# A nanobody against the helical face of a PadR-family protein

A surface rich in alanine poses an awkward chemical problem: its methyl groups give a binder little to grip, while the charged side chains among them are costly to bury without a partner. The site considered here, on the PadR N-terminal domain-containing transcription regulator from Actinomycetes, is such a surface, formed by helices and an adjoining loop. All structures and binding outcomes below come from computation, not experiment.

Target sequence: MNAKRITAPLLDVLEVLADAFQRDEEPHGWTIMKAIKRSGPTVYGVLERLEEWGWVVGTWEDLPPDENRPRRRFYRLTPNGRVEAAALLAQRRPAAVVAARRSLPGGAV

Starting nanobody sequence: QVQLQESGGGLVQAGGSLRLSCAASGNIFDIQNLGWYRQAPGKEREFVAAILEGDRTIYADSVKGRFTISRDNAKNTVYLQMNSLKPEDTAVYYCASLLTFYWGQGTQVTVSS

In silico complex, binder last:
Amino acid sequence: MNAKRITAPLLDVLEVLADAFQRDEEPHGWTIMKAIKRSGPTVYGVLERLEEWGWVVGTWEDLPPDENRPRRRFYRLTPNGRVEAAALLAQRRPAAVVAARRSLPGGAV
Amino acid sequence: QVQLQESGGGLVQAGGSLRLSCAASGNIFDIQNLGWYRQAPGKEREFVAAILEGDRTIYADSVKGRFTISRDNAKNTVYLQMNSLKPEDTAVYYCASLLTFYWGQGTQVTVSS
Repeated sequence: MNAKRITAPLLDVLEVLADAFQRDEEPHGWTIMKAIKRSGPTVYGVLERLEEWGWVVGTWEDLPPDENRPRRRFYRLTPNGRVEAAALLAQRRPAAVVAARRSLPGGAV
Repeated sequence: QVQLQESGGGLVQAGGSLRLSCAASGNIFDIQNLGWYRQAPGKEREFVAAILEGDRTIYADSVKGRFTISRDNAKNTVYLQMNSLKPEDTAVYYCASLLTFYWGQGTQVTVSS
């Protein structure tokens, strides 16, 4: 089997999911698309690959039967996905890692 | 929260060695994936090495073969053994928790030619 192909859209999605993990949030597909300004087919194709790799899991919203709206699918990094995303982003996007986190308030004192 | 404290920096001649330490405390998931970055004056911070869950290690190409990252789980301490140091390795070295973006205060490493 071929090695995993790491593309710019894939790294973009991982950044959103890592940032969301830091904030204890689980974005849905529209949130990811808006954040990285990429098409639905591109983003959902990346999410599908990340799910196949076991790095991401999507969970359908559990709506009451009387809710009259489409269910949303929420995404999060799995424990293995967090490790792999940390490795990739540390190497491929070190400026993004630095820019996303500033010194803790206590450290700035 | 995560606290990271670096130590072991200093002045060393080219070809010499130093060992940096990063003492970590906090949530176990936040301290299982730790890395070293460095920043020379006027440059962006750059990745140096990381140690991940299962003691998997990653090195930047510029340090591969010269630096070794390791961990003492009993002490929650990560080490960066730096051998064959070059003037280009001169920088402030930072310990960081990967993905959760906590940083230490940094330790200065100066390599004289």

Numbering is sequential along each chain, with no antibody scheme. Mutations are always in the binder, and each variant is built on, and compared with, the best design so far.

## The CDR2 and CDR3 contacts

The variant combining R56->V in CDR2 with L99->V in CDR3 is predicted to be a far weaker binder. Originally, R56 forms a salt bridge with target E84, and L99 rests against target R82, A85 and A86. The variant cannot be placed reliably, and the loss cannot be assigned to either mutation alone.

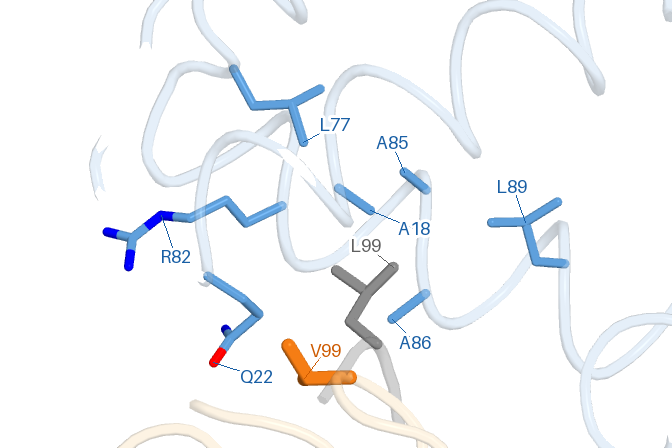
L99->V near target R82, A85 and A86, with the old side chain gray, the new one orange and target residues blue. The close-ups each come from a single predicted structure, whose polar contacts are dashed; the text goes by what most predictions agree on, which may be fewer bonds.

In this model, R56->H alone appears to weaken binding. The pose is again uncertain. Shorter than arginine and mostly neutral, histidine is probably a poor partner for target E84.

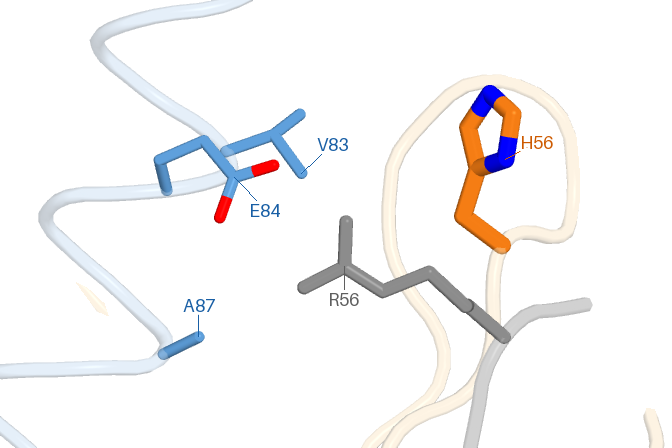
R56->H beside target V83, E84 and A87.

Carrying T100->A in CDR3, the binder is predicted to improve, and the mutation is kept. Threonine grazes target Q22 and R101, and alanine only Q22. Elsewhere, binder N33, Y37 and F101 gain contact with target A86, V97 and D19, respectively, so the smaller residue may let its neighbours settle.

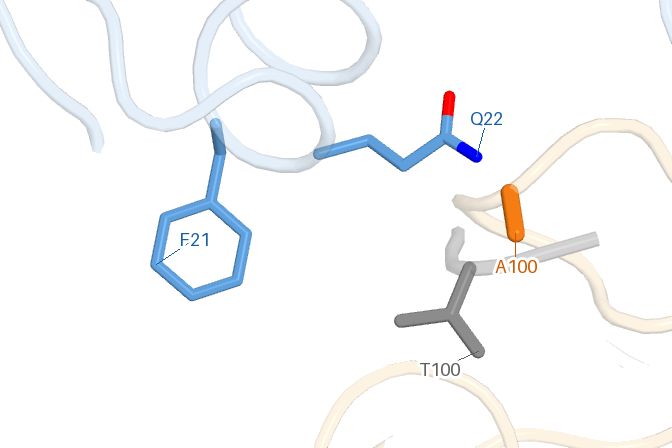
T100->A beside target F21 and Q22.

Predicted affinity decreases following E53->Q and I58->F in CDR2. E53 lies against target V83, and I58 against A87 and Q91, but no dependable pose emerges for the variant. The lost charge, the added ring or both could be responsible.

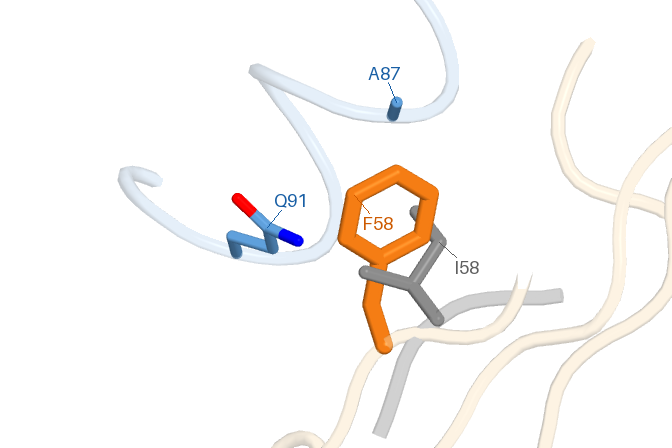
I58->F beside target A87 and Q91.

The CDR3 variant F101->L, modelled with the target, is seemingly a weaker binder. The ring spans target A18, D19, L89, A96 and V97, whereas leucine meets only Q22, perhaps lacking the reach. The binder shifts, and framework Y37 loses its hydrogen bond to the backbone of target A90.

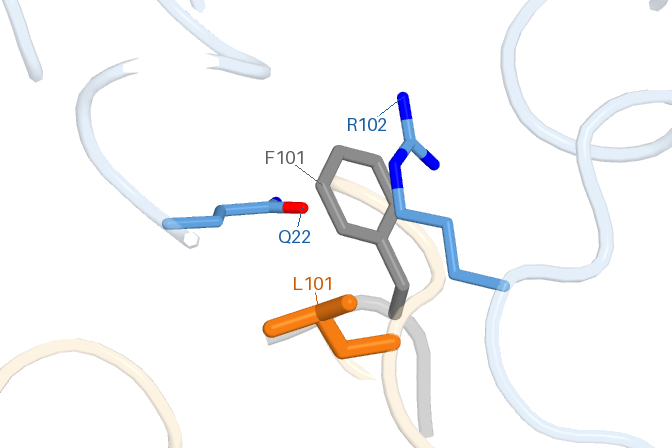
F101->L near target Q22 and R102, with the old binder laid onto the new pose.

L99->I appears to leave the modelled binder worse at binding. Leucine touches target R82 and A86, while isoleucine holds no consistent contact, and neighbouring L98 also loses target A86. Since these side chains are isomers, the position of the branch probably matters.

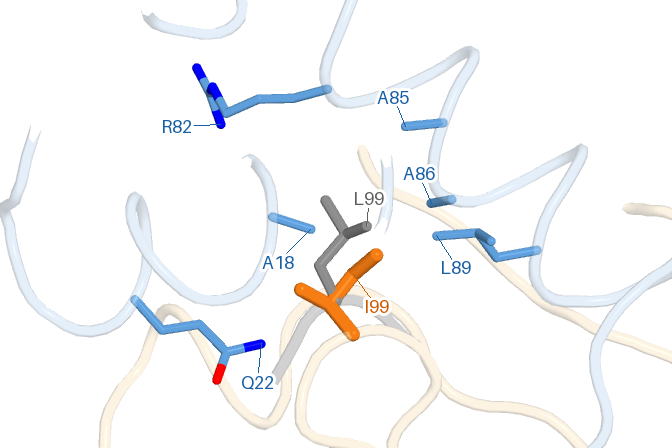
L99->I near target R82, A85 and A86.

## CDR1 and the flanks of CDR3

With N33->H in CDR1 and Y102->M in CDR3, predicted binding is impaired. Histidine retains asparagine's contact with target A86 and adds V83. Methionine reaches target R102, where tyrosine has no lasting partner. These gains do not explain the decline.

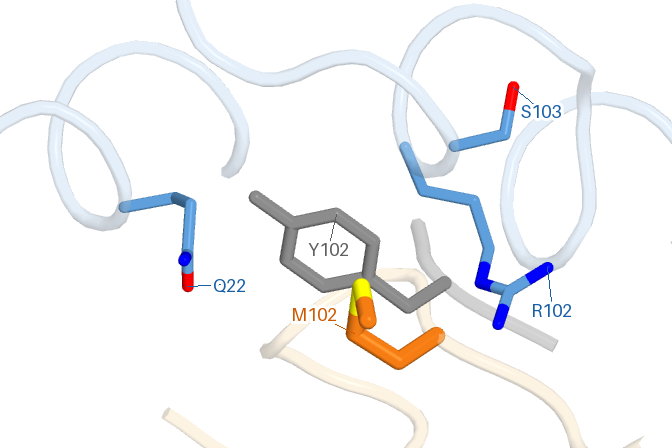
Y102->M near target Q22, R102 and S103.

Computed affinity is roughly maintained following F29->M in CDR1. The flexible methionine lies against target F21 as the ring does, and F29 stays.

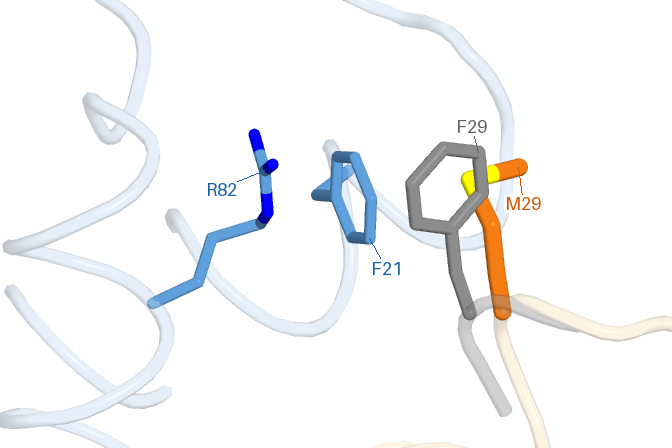
F29->M beside target F21 and R82.

The F29->S variant, too, is predicted to bind about as well, and is not adopted. Even small, polar serine touches target F21, suggesting that aromatic bulk contributes little here.

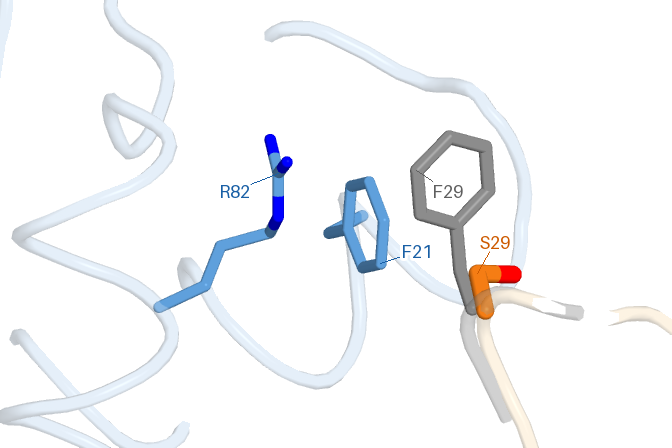
F29->S beside target F21 and R82.

In this model, A96->V at the base of CDR3 appears to weaken binding. Both residues merely brush target V97, so the contacts offer no explanation.

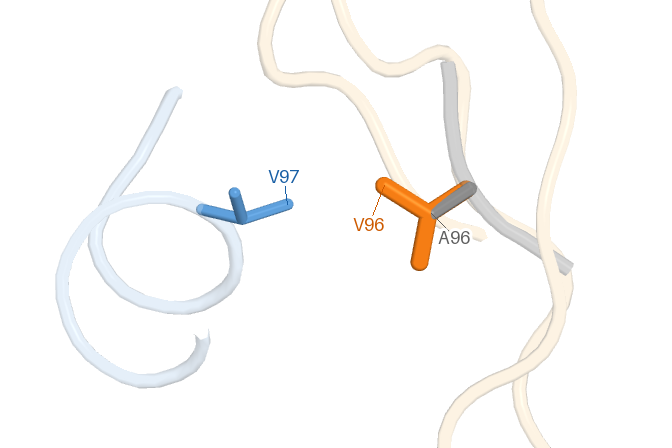
A96->V beside target V97.

Carrying N33->V, the binder is predicted to be impaired. Position 33 trades target A86 for V83, and the pose moves: binder F29 leaves target F21, and Y37 loses both P94 and its hydrogen bond to A90. Valine may fit the helix less well than asparagine.

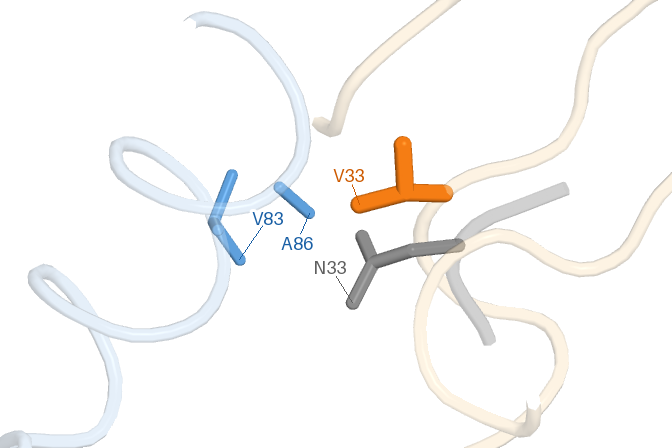
N33->V beside target V83 and A86.

Predicted affinity increases following D30->N in CDR1 and Y102->Q in CDR3, and both are carried forward. Aspartate only skims target Q22, whereas asparagine, which can donate as well as accept, hydrogen-bonds to it. Unlike tyrosine, Q102 settles against target R101 and S103, and framework W103 gains a backbone hydrogen bond with target S103. Either mutation could account for the benefit.

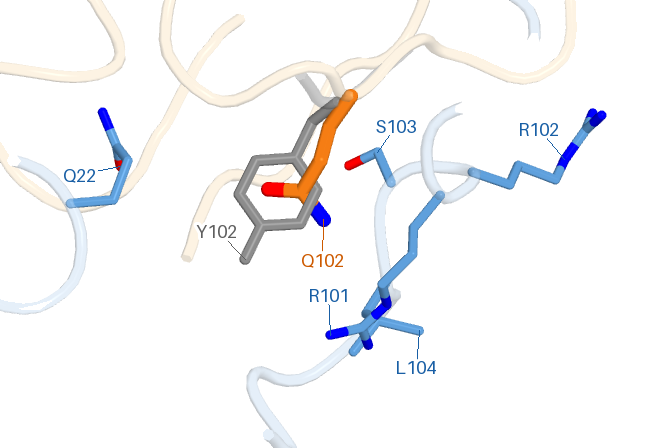
Y102->Q near target R101, S103 and L104.

## CDR3 between the helices

The L99->W variant, modelled in complex, is seemingly a much weaker binder. Leucine here touches target R82, A85 and A86, with a backbone hydrogen bond to Q22. Tryptophan keeps that bond and spreads onto A18 and Q22, but the binder shifts, breaking the N30 bond to target Q22 and the contacts of framework L4 with target S103. The indole is probably too large.

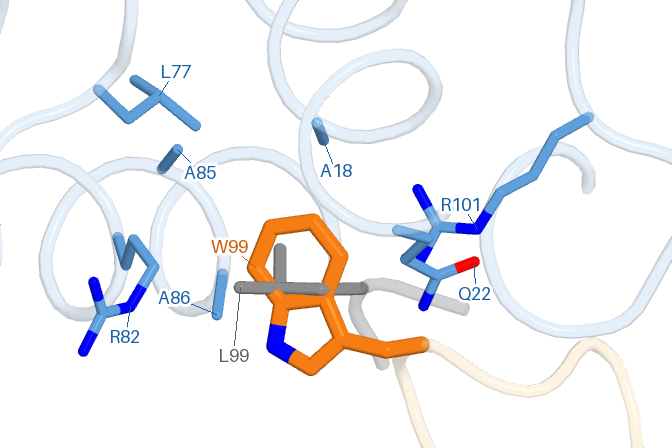
L99->W among target A18, Q22, R82 and A86.

In this model, F101->R appears to make binding far stronger, and it joins the best design so far. The ring lies against target E15, A18 and L89 but cannot complement a charge. Arginine keeps the E15 and L89 contacts and forms salt bridges with E15 and D19, the likely source of the gain.

The pose adjusts, and the backbone hydrogen bond of position 101 moves from target R101 to V98. Framework R45 now bonds to the backbone of target A95 and V97, and L99 reaches target F21, although binder L4 and N33 lose contacts.

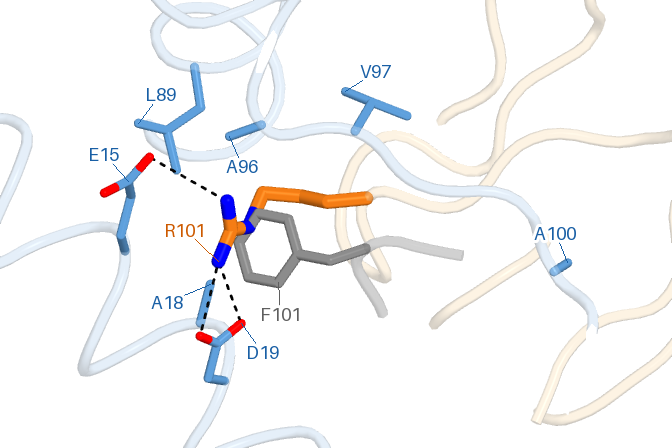
F101->R near target E15, D19 and L89.

With L99->G, predicted binding is severely impaired. Glycine gives up leucine's contacts with target F21 and R82, making only a backbone hydrogen bond to Q22. Binder R101 also loses its packing against target E15 and L89, as though leucine helps position it.

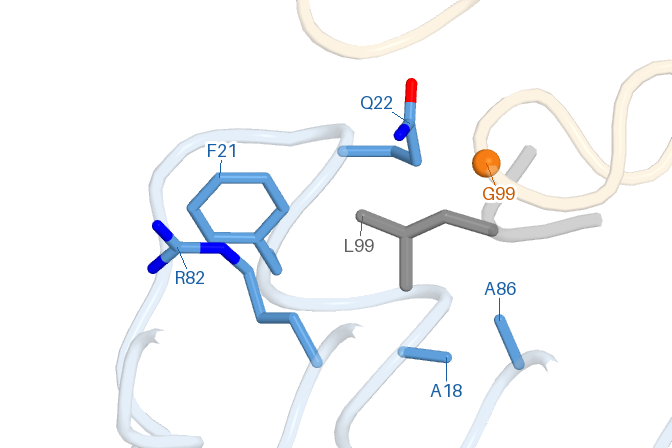
L99->G near target F21, Q22 and R82.

Computed affinity falls sharply following L99->F. The ring retains target F21 and R82 and adds A18 and L77, while the backbone bonds to Q22. The contacts alone do not explain the loss, though the ring may be too bulky.

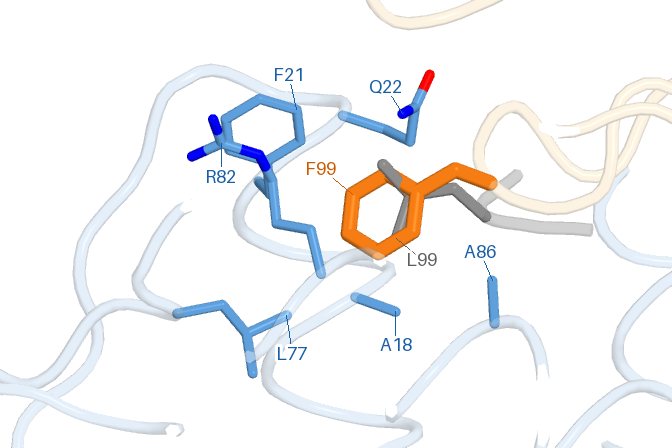
L99->F among target A18, F21, L77 and R82.

The L99->I variant, modelled in this new background, is seemingly a far weaker binder. Isoleucine still touches target F21 and R82 and gains the Q22 backbone bond. However, binder R101 no longer nestles against target E15 and L89, and R45 loses its bond to target A95. Branching next to the backbone may distort the loop.

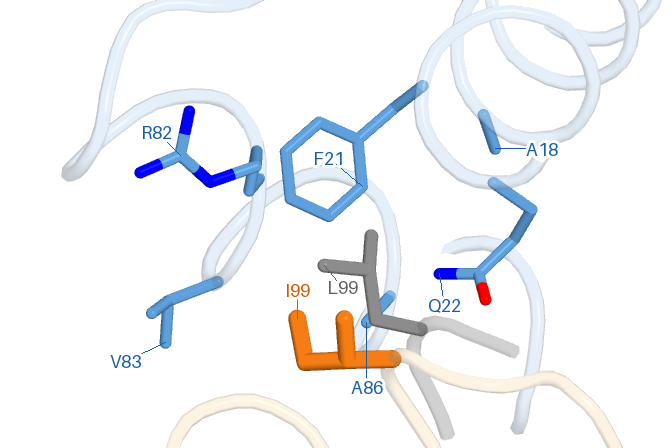
L99->I beside target F21, Q22 and R82.

In this model, R101->P appears to leave the binder much worse at binding. Proline has neither a charge nor a backbone NH, and only grazes target A96, V97 and A100. The pose shifts, and the salt bridges to target E15 and D19 and the backbone bond to V98 disappear.

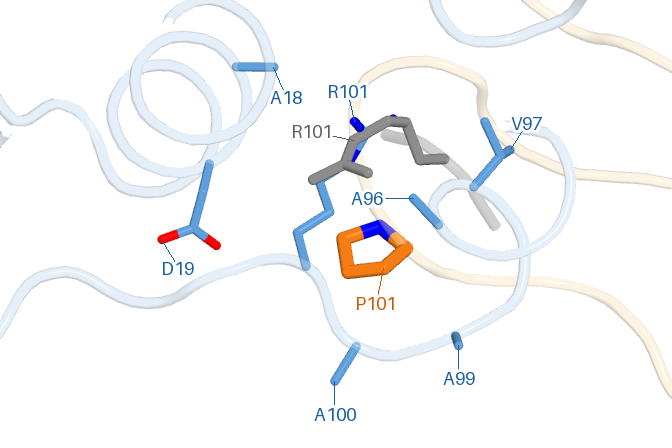
R101->P near target D19, A96, V97 and A100.

Carrying A100->Y, the binder is predicted to be greatly impaired. Tyrosine presses against target Q22, which alanine only brushes, and binder N30 loses its hydrogen bond there. Binder F29 and R45 also lose target R82 and A95, respectively. As the threonine comparison suggests, there seems to be little room here.

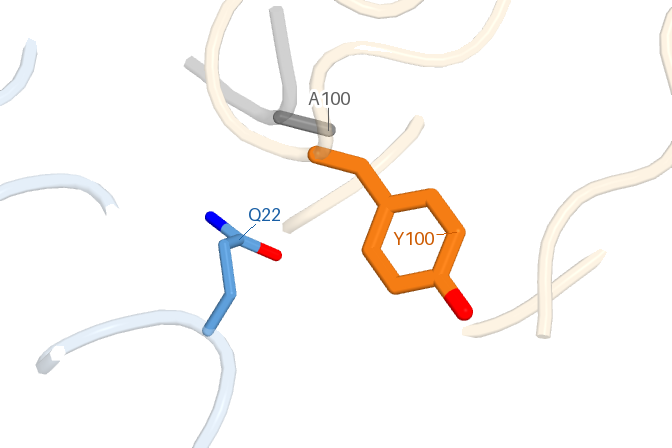
A100->Y beside target Q22.

## The interface as a whole

The best design overall carries D30->N, T100->A, F101->R and Y102->Q. It is predicted to bind far better than the starting nanobody, with a confidently modelled interface.

Final sequence: QVQLQESGGGLVQAGGSLRLSCAASGNIFNIQNLGWYRQAPGKEREFVAAILEGDRTIYADSVKGRFTISRDNAKNTVYLQMNSLKPEDTAVYYCASLLARQWGQGTQVTVSS

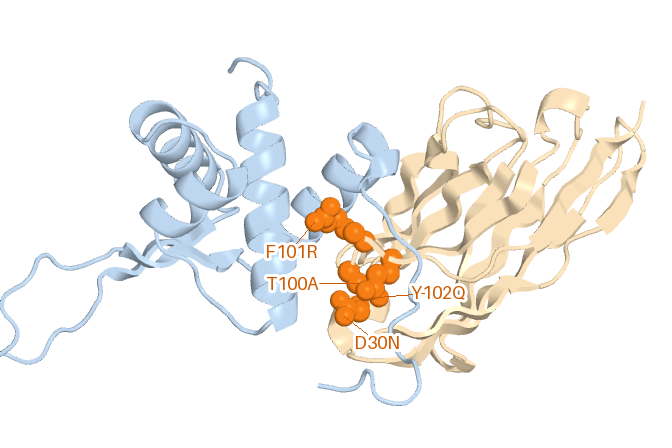
The final complex, with the target pale blue, the binder pale orange and the side chains that differ from the start as orange spheres.

The predictions favor a binder that pairs the target's acidic residues with arginines: R101 for target E15 and D19, and R56 for target E84. They favor leucine at binder position 99, against target F21 and R82, a small residue at 100, and retention of A96 and N33. The amides N30 and Q102 are favored as a pair, while position 29 tolerated methionine and serine before those changes.

Around these positions, binder L98, Y37 and F47 cover the alanine-rich helix, and R45 and W103 hydrogen-bond to the target backbone at and beyond the helix end, although none of these is varied here. The models argue against smaller, aromatic or beta-branched replacements at 99, bulk at 100, and giving up either salt-bridging arginine. Extra contact alone is no reliable guide to better predicted binding.